Engineer: The target is a bacterial regulator of ribonuclease activity B domain-containing protein: MTSTSTFISDQQHKENLELQLSMSPQTLEQLYEYGVSSSQSLKLEYFYYTNEQNKALSLSEPLVSLGYTSEFRQLEDAPGIYLITGWSTPVQATSDKINEWTAYMCSLGFKHDCEFDGWGTNPEQ

The starting nanobody, numbered sequentially along its chain, is: EVQLVESGGGLVQAGESLRLSCAASGSVNINSLVGWYRQPPGKQREGVAAIFNEDYEFYAESVKGRFAISKANAKNTVYLQMNSLRPEDTAVYYCKVMVRAKDYWGQGTQVTVSS

Here is the predicted structure of the unmutated complex.
């Protein structure tokens, strides 16, 4: 049985984008407190959710084309929900670059009906 | 940081209802996977219900039709409505949220259903 129900609506995307852009500078400030310099570039670990395996596969293609790693798995506690995660190429640790990247990731996910759930990093990479 | 506080547990008789609440610090949002779990006396913790994006609800077979999960984003709160309670529903109930693939758990609230 094939399901094509929309996972993230236009309104949910707008709300998530606003949220993620508000959170990314806070995460960056924590990295600065940890000793990361704004002249550094860091690989970022990204996270997405979606409701069909084919949507996860569809999103993975442009991510891999960017040079990112990409993998996905079904969540045990929510059958039919998939988590997509991986690591970006290095992004400069400045507010402008991180916000630009955050907005890009939100929009890319939305195009493939996948919801961006933020990022983390290893500051000692 | 995510912190979760459950409330609404207690002692009830079989057939009655209870509503559990899980209040979260400001990181519970529309892209969070939030669930309720329970640990019956002497048994392993088991999943009860989960909600994602307000639109996707999941239930254990043993509670389908009796329990309902819901989310109030404006209050950063997730609810579990438990109807037609049975003695076998007796357990400590926990909420959990997943944020960026990491699980955060509440402290638990006791639900006891007497026959």
């Amino acid at each position: 049985m094939t399901s094509t129900s929309t996972f993230i609506s236009d309104q949910q995307h707008k709300e998530n984008l606003e949220l993620q852009l508000s959170m990314s500078p806070q995460t960056l400030e924590q990295l600065y407190e940890y000793g990361v310099s704004s002249s550094q570039s860091l690989k970022l670990e990204y996270f997405y959710y979606t409701n069909e395996q084919n949507k996860a596969l569809s999103l993975s293609e442009p991510l891999v084309s960017l040079g990112y790693t990409s993998e996905f798995r079904q969540l045990e506690d929510a059958p039919g929900i998939y988590l997509i995660t991986g690591w970006s190429t290095p992004v400069q640790a400045t507010s402008d670059k991180i916000n630009e990247w955050t907005a890009y990731m939100c929009s890319l996910g939305f195009k493939h009906d996948c919801e961006f759930d933020g990022w983390g990093t290893n500051p000692e990479q | 940081e995510v912190q979760l506080v459950e409330s609404g547990g207690g002692l009830v008789q079989a057939g009655e209802s209870l509503r559990l609440s899980c209040a979260a610090s400001g990181s519970v949002n529309i892209n969070s996977l939030v669930g309720w779990y329970r640990q019956p006396p002497g048994k392993q913790r088991e999943g009860v219900a989960a909600i994602f994006n307000e639109d996707y609800e999941f239930y254990a077979e043993s509670v389908k039709g009796r329990f309902a999960i819901s989310k109030a984003n404006a209050k950063n709160t997730v609810y579990l409505q438990m109807n037609s309670l049975r003695p076998e529903d007796t357990a400590v109930y926990y909420c959990k949220v997943m944020v960026r693939a990491k699980d955060y758990w509440g402290q638990g609230t006791q639900v006891t259903v007497s026959s």

Analyst: All structures and effects here are computed predictions, and none has been confirmed by experiment.

Engineer: What does I30L/V34A/F52V/M98I do?

Analyst: The predicted effect is neutral, so the parent sequence stays. In CDR2, V52 keeps target F7 but trades Y49 for I81. In CDR3, I98 only grazes target Y49, where methionine lay against Y49 and L75. CDR1 positions 30 and 34 make no lasting contact before or after. Gains and losses may cancel.

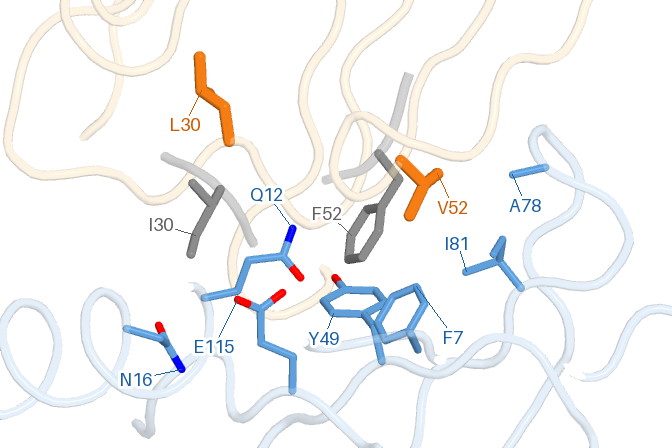
F52V and I30L near target F7, Y49 and I81, with old side chains gray, new ones orange and target residues blue. Here and below, any dashes link polar atoms that lie close in one sampled model; the description keeps to bonds found in a majority of the models.

Engineer: How about N29H/L33K/A50Q/Y56L?

Analyst: The predicted effect is strongly negative, and no reliable binding arrangement emerges. In the parent sequence, L33 touches target A78, while Y56 lies against target F7 and I81 and hydrogen-bonds to N51. Leucine cannot make that side-chain bond, but the blame could lie with any of the replacements.

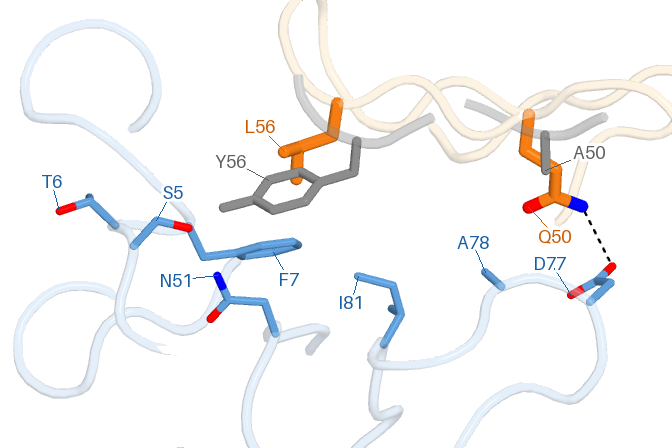
Y56L and A50Q with target F7, N51, D77 and I81.

Engineer: And R100Y, in CDR3?

Analyst: This mutant has a negative predicted effect. Arginine lies along target F47, D117, G118 and W119, with a backbone hydrogen bond to D117. Tyrosine keeps only F47 and G118, and binder A101 loses target F47. The rigid ring may fit poorly, despite new hydrogen bonds from CDR1.

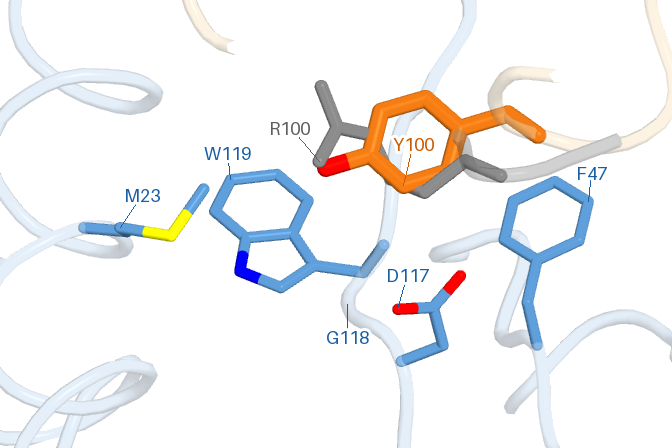
R100Y beside target F47, D117, G118 and W119.

Engineer: What happens with S32G/L33F/F52V/N53R?

Analyst: The predicted effect is positive, and this becomes the parent sequence. Binder N53 hydrogen-bonded to target E115; arginine forms a salt bridge there and hydrogen-bonds to target Q12 and the F7 backbone. F33 extends from target A78 to L75 and D77. V52 exchanges target F7 and Y49 for I81, and G32 brushes Y49 and D117. Charge pairing and broader coverage plausibly help, though no replacement is isolated.

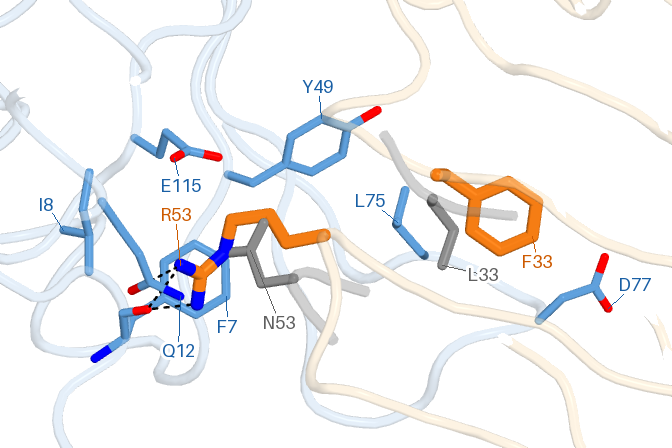
N53R and L33F among target F7, Q12, L75, D77 and E115.

Engineer: What comes of G32V, in CDR1?

Analyst: It is neutral in the prediction, and G32 stays. Valine settles against target Y49, which glycine only brushed, but binder N29 loses target M23. There seems to be room for a side chain, with no net benefit from this one.

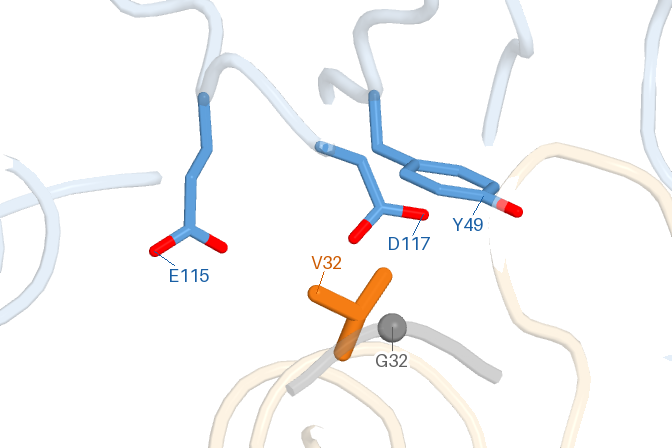
G32V near target Y49, E115 and D117.

Engineer: How does S27F/N31S/F33R/R53P fare?

Analyst: Its predicted effect is strongly negative, with no dependable placement on the target. It removes the F33 ring from target L75 and A78, and the arginine that pairs with target E115. Proline may also distort CDR2, but the causes cannot be separated.

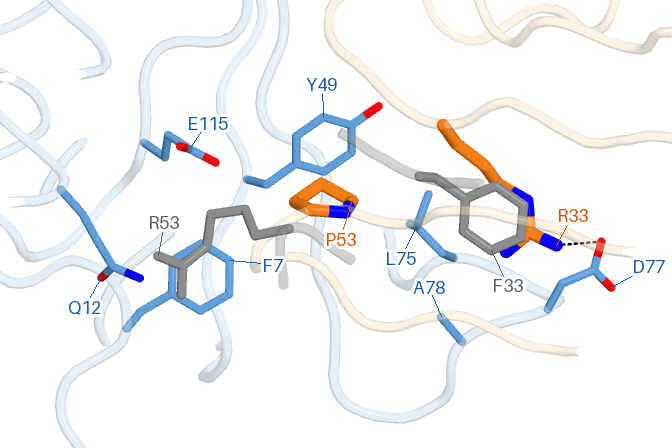
F33R and R53P with target Q12, L75, D77 and E115.

Engineer: What about M98I alone?

Analyst: The predicted effect is neutral, so methionine remains. It rests on target L75, whereas isoleucine lightly touches L75 and Y49. This CDR3 position appears to tolerate either hydrophobic shape.

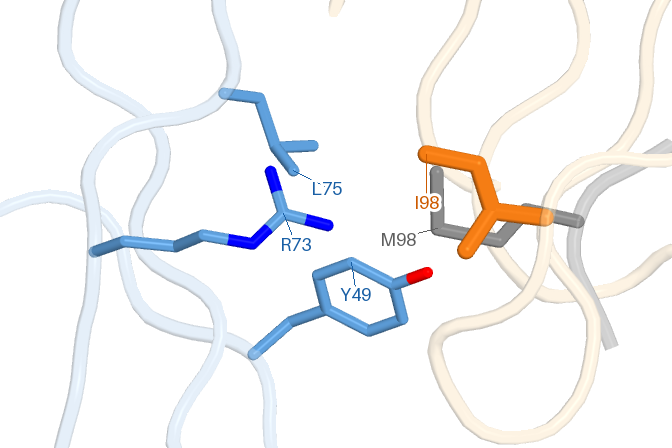
M98I near target Y49, R73 and L75.

Engineer: And F58E, in CDR2?

Analyst: Here the predicted effect is negative. Phenylalanine covers A78, P79 and I81 in a target loop, while glutamate retains only P79. Binder Y56 also loses target F7. A charged side chain probably suits this nonpolar patch poorly.

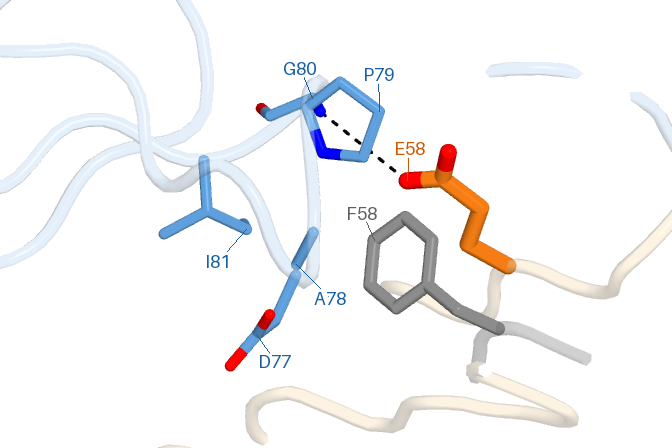
F58E beside target A78, P79 and I81.

Engineer: What does V34A do on its own?

Analyst: The predicted effect is positive, and A34 joins the parent sequence. Neither valine nor alanine makes a lasting target contact, so contacts do not explain it. The same replacement was part of a neutral mutant earlier, so its value may depend on the surrounding sequence.

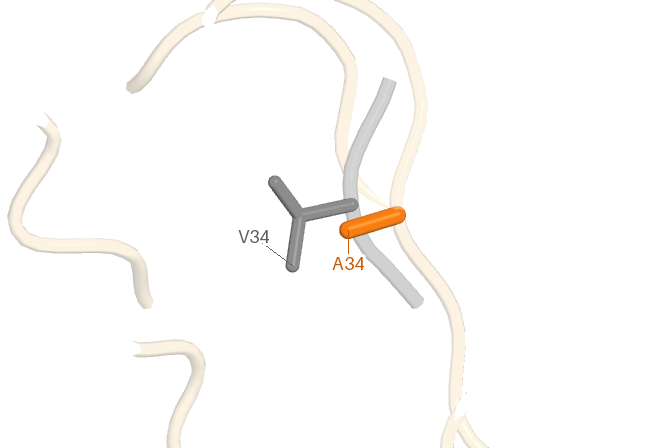
V34A, with no target residue close enough to draw.

Engineer: What follows from R100P?

Analyst: A negative predicted effect. In this parent sequence, arginine rests on target F47 alone, and proline adds G118. The added contact does not help, perhaps because proline constrains the CDR3 backbone.

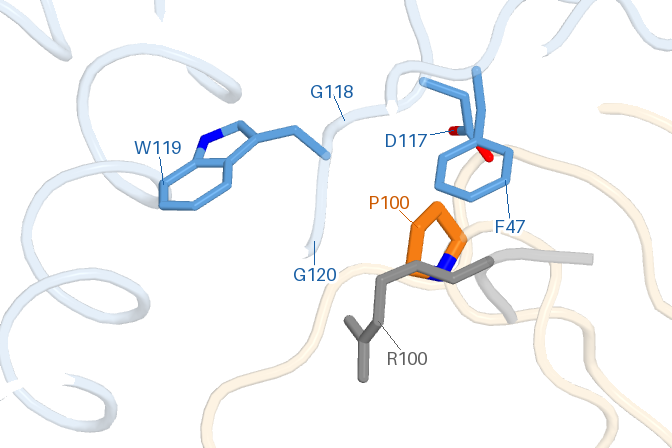
R100P near target F47, D117 and G118.

Engineer: And R100L?

Analyst: The predicted effect is positive, and L100 is carried forward. Leucine keeps target F47 and adds G118. Tyrosine and proline touched those same residues and fared poorly, so the difference is probably shape: a flexible, nonpolar side chain may sit more comfortably against the F47 ring.

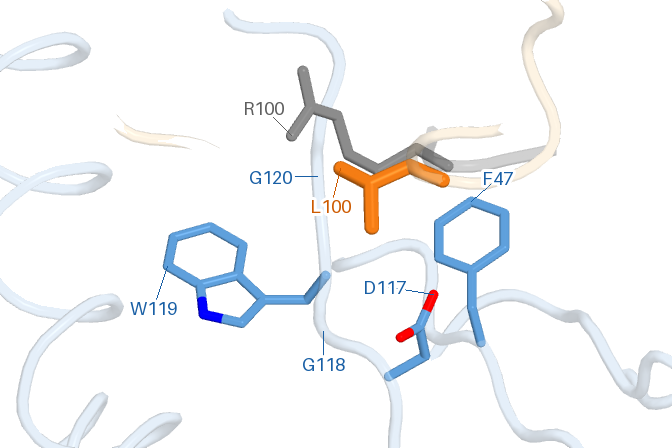
R100L near target F47, G118 and W119.

Engineer: How does M98I/V99I/L100R/A101G compare?

Analyst: For this CDR3 mutant the predicted effect is negative. R100 keeps target F47 but trades G118 for W119. G101 only skims target F47, where alanine sat against it, I98 loosens contact with target L75, and position 99 stays uninvolved. Undoing the favorable leucine likely contributes.

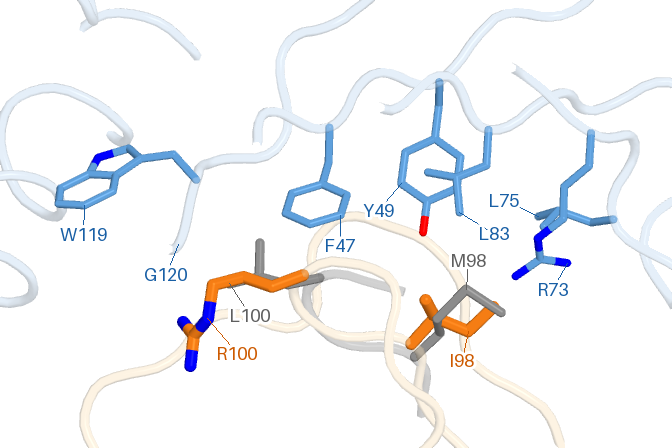
L100R and M98I among target F47, L75 and W119.

Engineer: What about S27T/G32D/A50Q/R53F?

Analyst: The predicted effect is negative by a large margin. D32 puts a negative charge near target E115 and D117, while F53 gives up the salt bridge to E115. T27 loses serine's hydrogen bond to target Q26, although Q50 meets target D77 more fully than alanine. Poorer charge matching is a plausible cause.

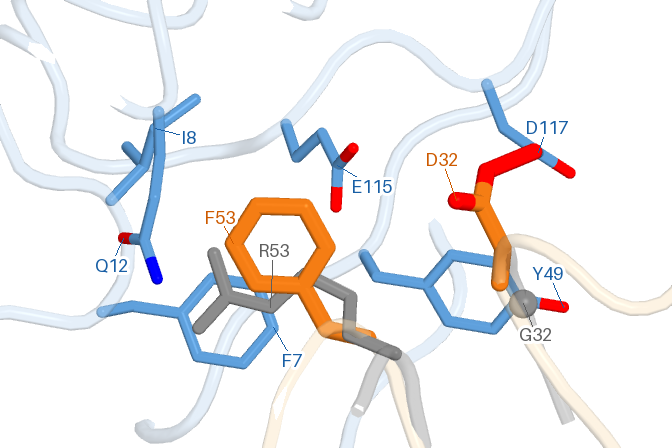
R53F and G32D near target Q12, E115 and D117.

Engineer: And L100V?

Analyst: That gives a strongly negative predicted effect. Valine still touches target F47 but exchanges G118 for W119, a small shift that hardly explains so large a drop. It is shorter than leucine and branches next to the backbone, so hydrophobicity alone seems insufficient.

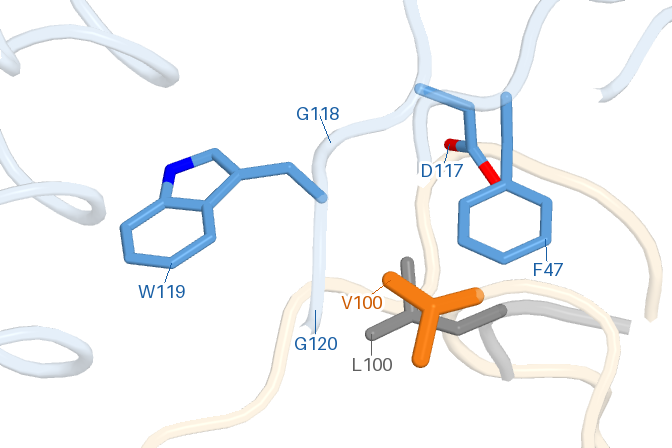
L100V beside target F47, G118 and W119.

Engineer: What does I30L/M98I/L100R/A101G give?

Analyst: The predicted effect is negative. L30, like isoleucine, has no lasting target contact. R100 again swaps target G118 for W119, while I98 and G101 touch the target only lightly. A new backbone hydrogen bond from binder F33 to target Y49 does not compensate. The similar result with V99I in place of I30L points toward the shared CDR3 replacements.

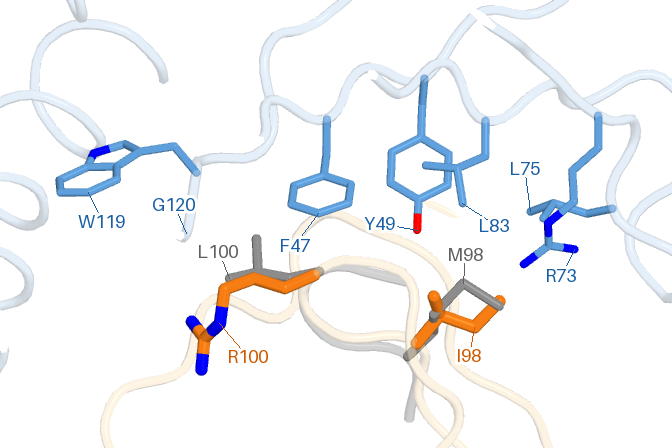
L100R and M98I with target F47, Y49, L75 and W119.

Engineer: How about G32M/F33G/R53W/L100Q?

Analyst: This has a large negative predicted effect. G33 gives up target L75, D77 and A78. W53 stays against target F7 and E115 but cannot form a salt bridge. M32 fills space by target Y49, E115 and D117, and Q100 adds hydrogen bonds to D117. These gains apparently cannot offset the losses, which include CDR1 contacts with target M23 and Q26.

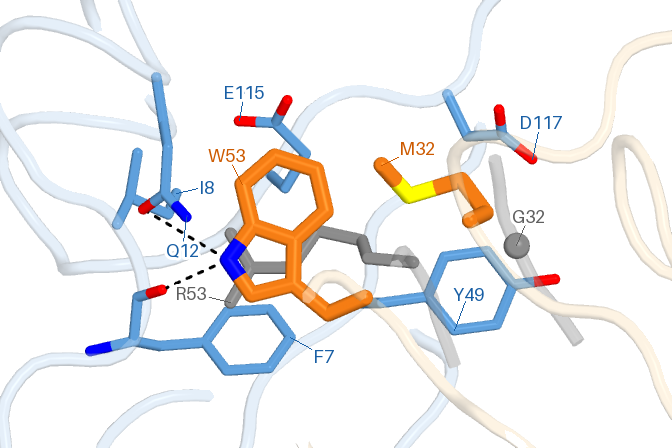
R53W and G32M near target F7, Y49, E115 and D117.

Engineer: What happens with N31S/F33Y/V52R/Y56E?

Analyst: The predicted effect is strongly negative. R52 leaves target I81 for F7, Y49 and a salt bridge with E115, but S31 loses asparagine's hydrogen bond to E115. Y33 gains target Y49 and I81 while losing D77. E56 keeps target F7 but drops N51 and I81. Losing that tyrosine may matter, though it is never replaced alone.

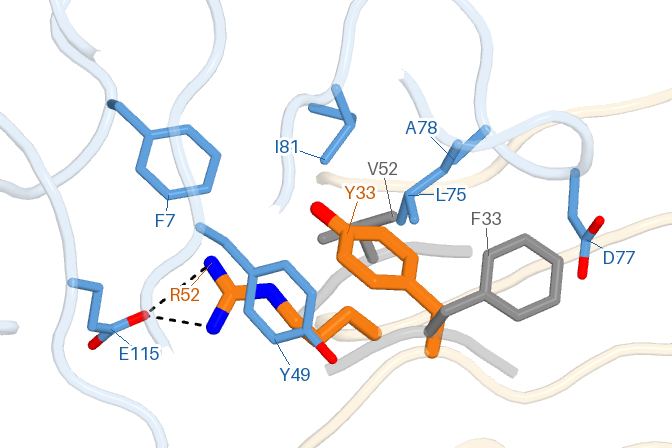
F33Y and V52R among target F7, Y49, I81 and E115.

Engineer: Which design ranks best overall?

Analyst: The one carrying S32G/L33F/V34A/F52V/N53R/R100L, which is predicted to be far better than the start and has a confidently modelled interface: EVQLVESGGGLVQAGESLRLSCAASGSVNINGFAGWYRQPPGKQREGVAAIVREDYEFYAESVKGRFAISKANAKNTVYLQMNSLRPEDTAVYYCKVMVLAKDYWGQGTQVTVSS

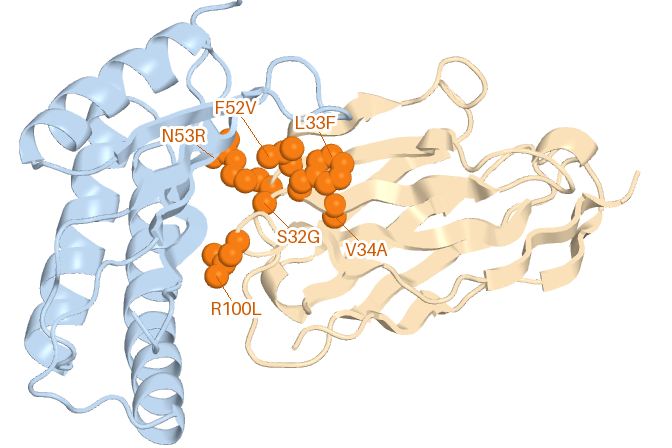
The final complex, with the target pale blue, the binder pale orange and side chains that differ from the start as orange spheres.

Engineer: What does this target want from a binder?

Analyst: The predictions favor nonpolar cover for its exposed hydrophobic residues: binder F33 over target L75 and A78, F58 over target P79 and I81, Y56 against target F7, and L100 against target F47. Single replacements support positions 58 and 100 most directly, along with a small residue at 34.

They also favor polar partners for the target's acidic residues. Binder R53 and N31 meet target E115, binder N29 meets target D117, and binder K96 and Y37 meet target D77, although none of these is varied alone.

They disfavor glutamate at binder position 58 and tyrosine, proline or valine at 100. Less certainly, they argue against an acid near target E115 and D117, and against giving up F33, R53 or Y56.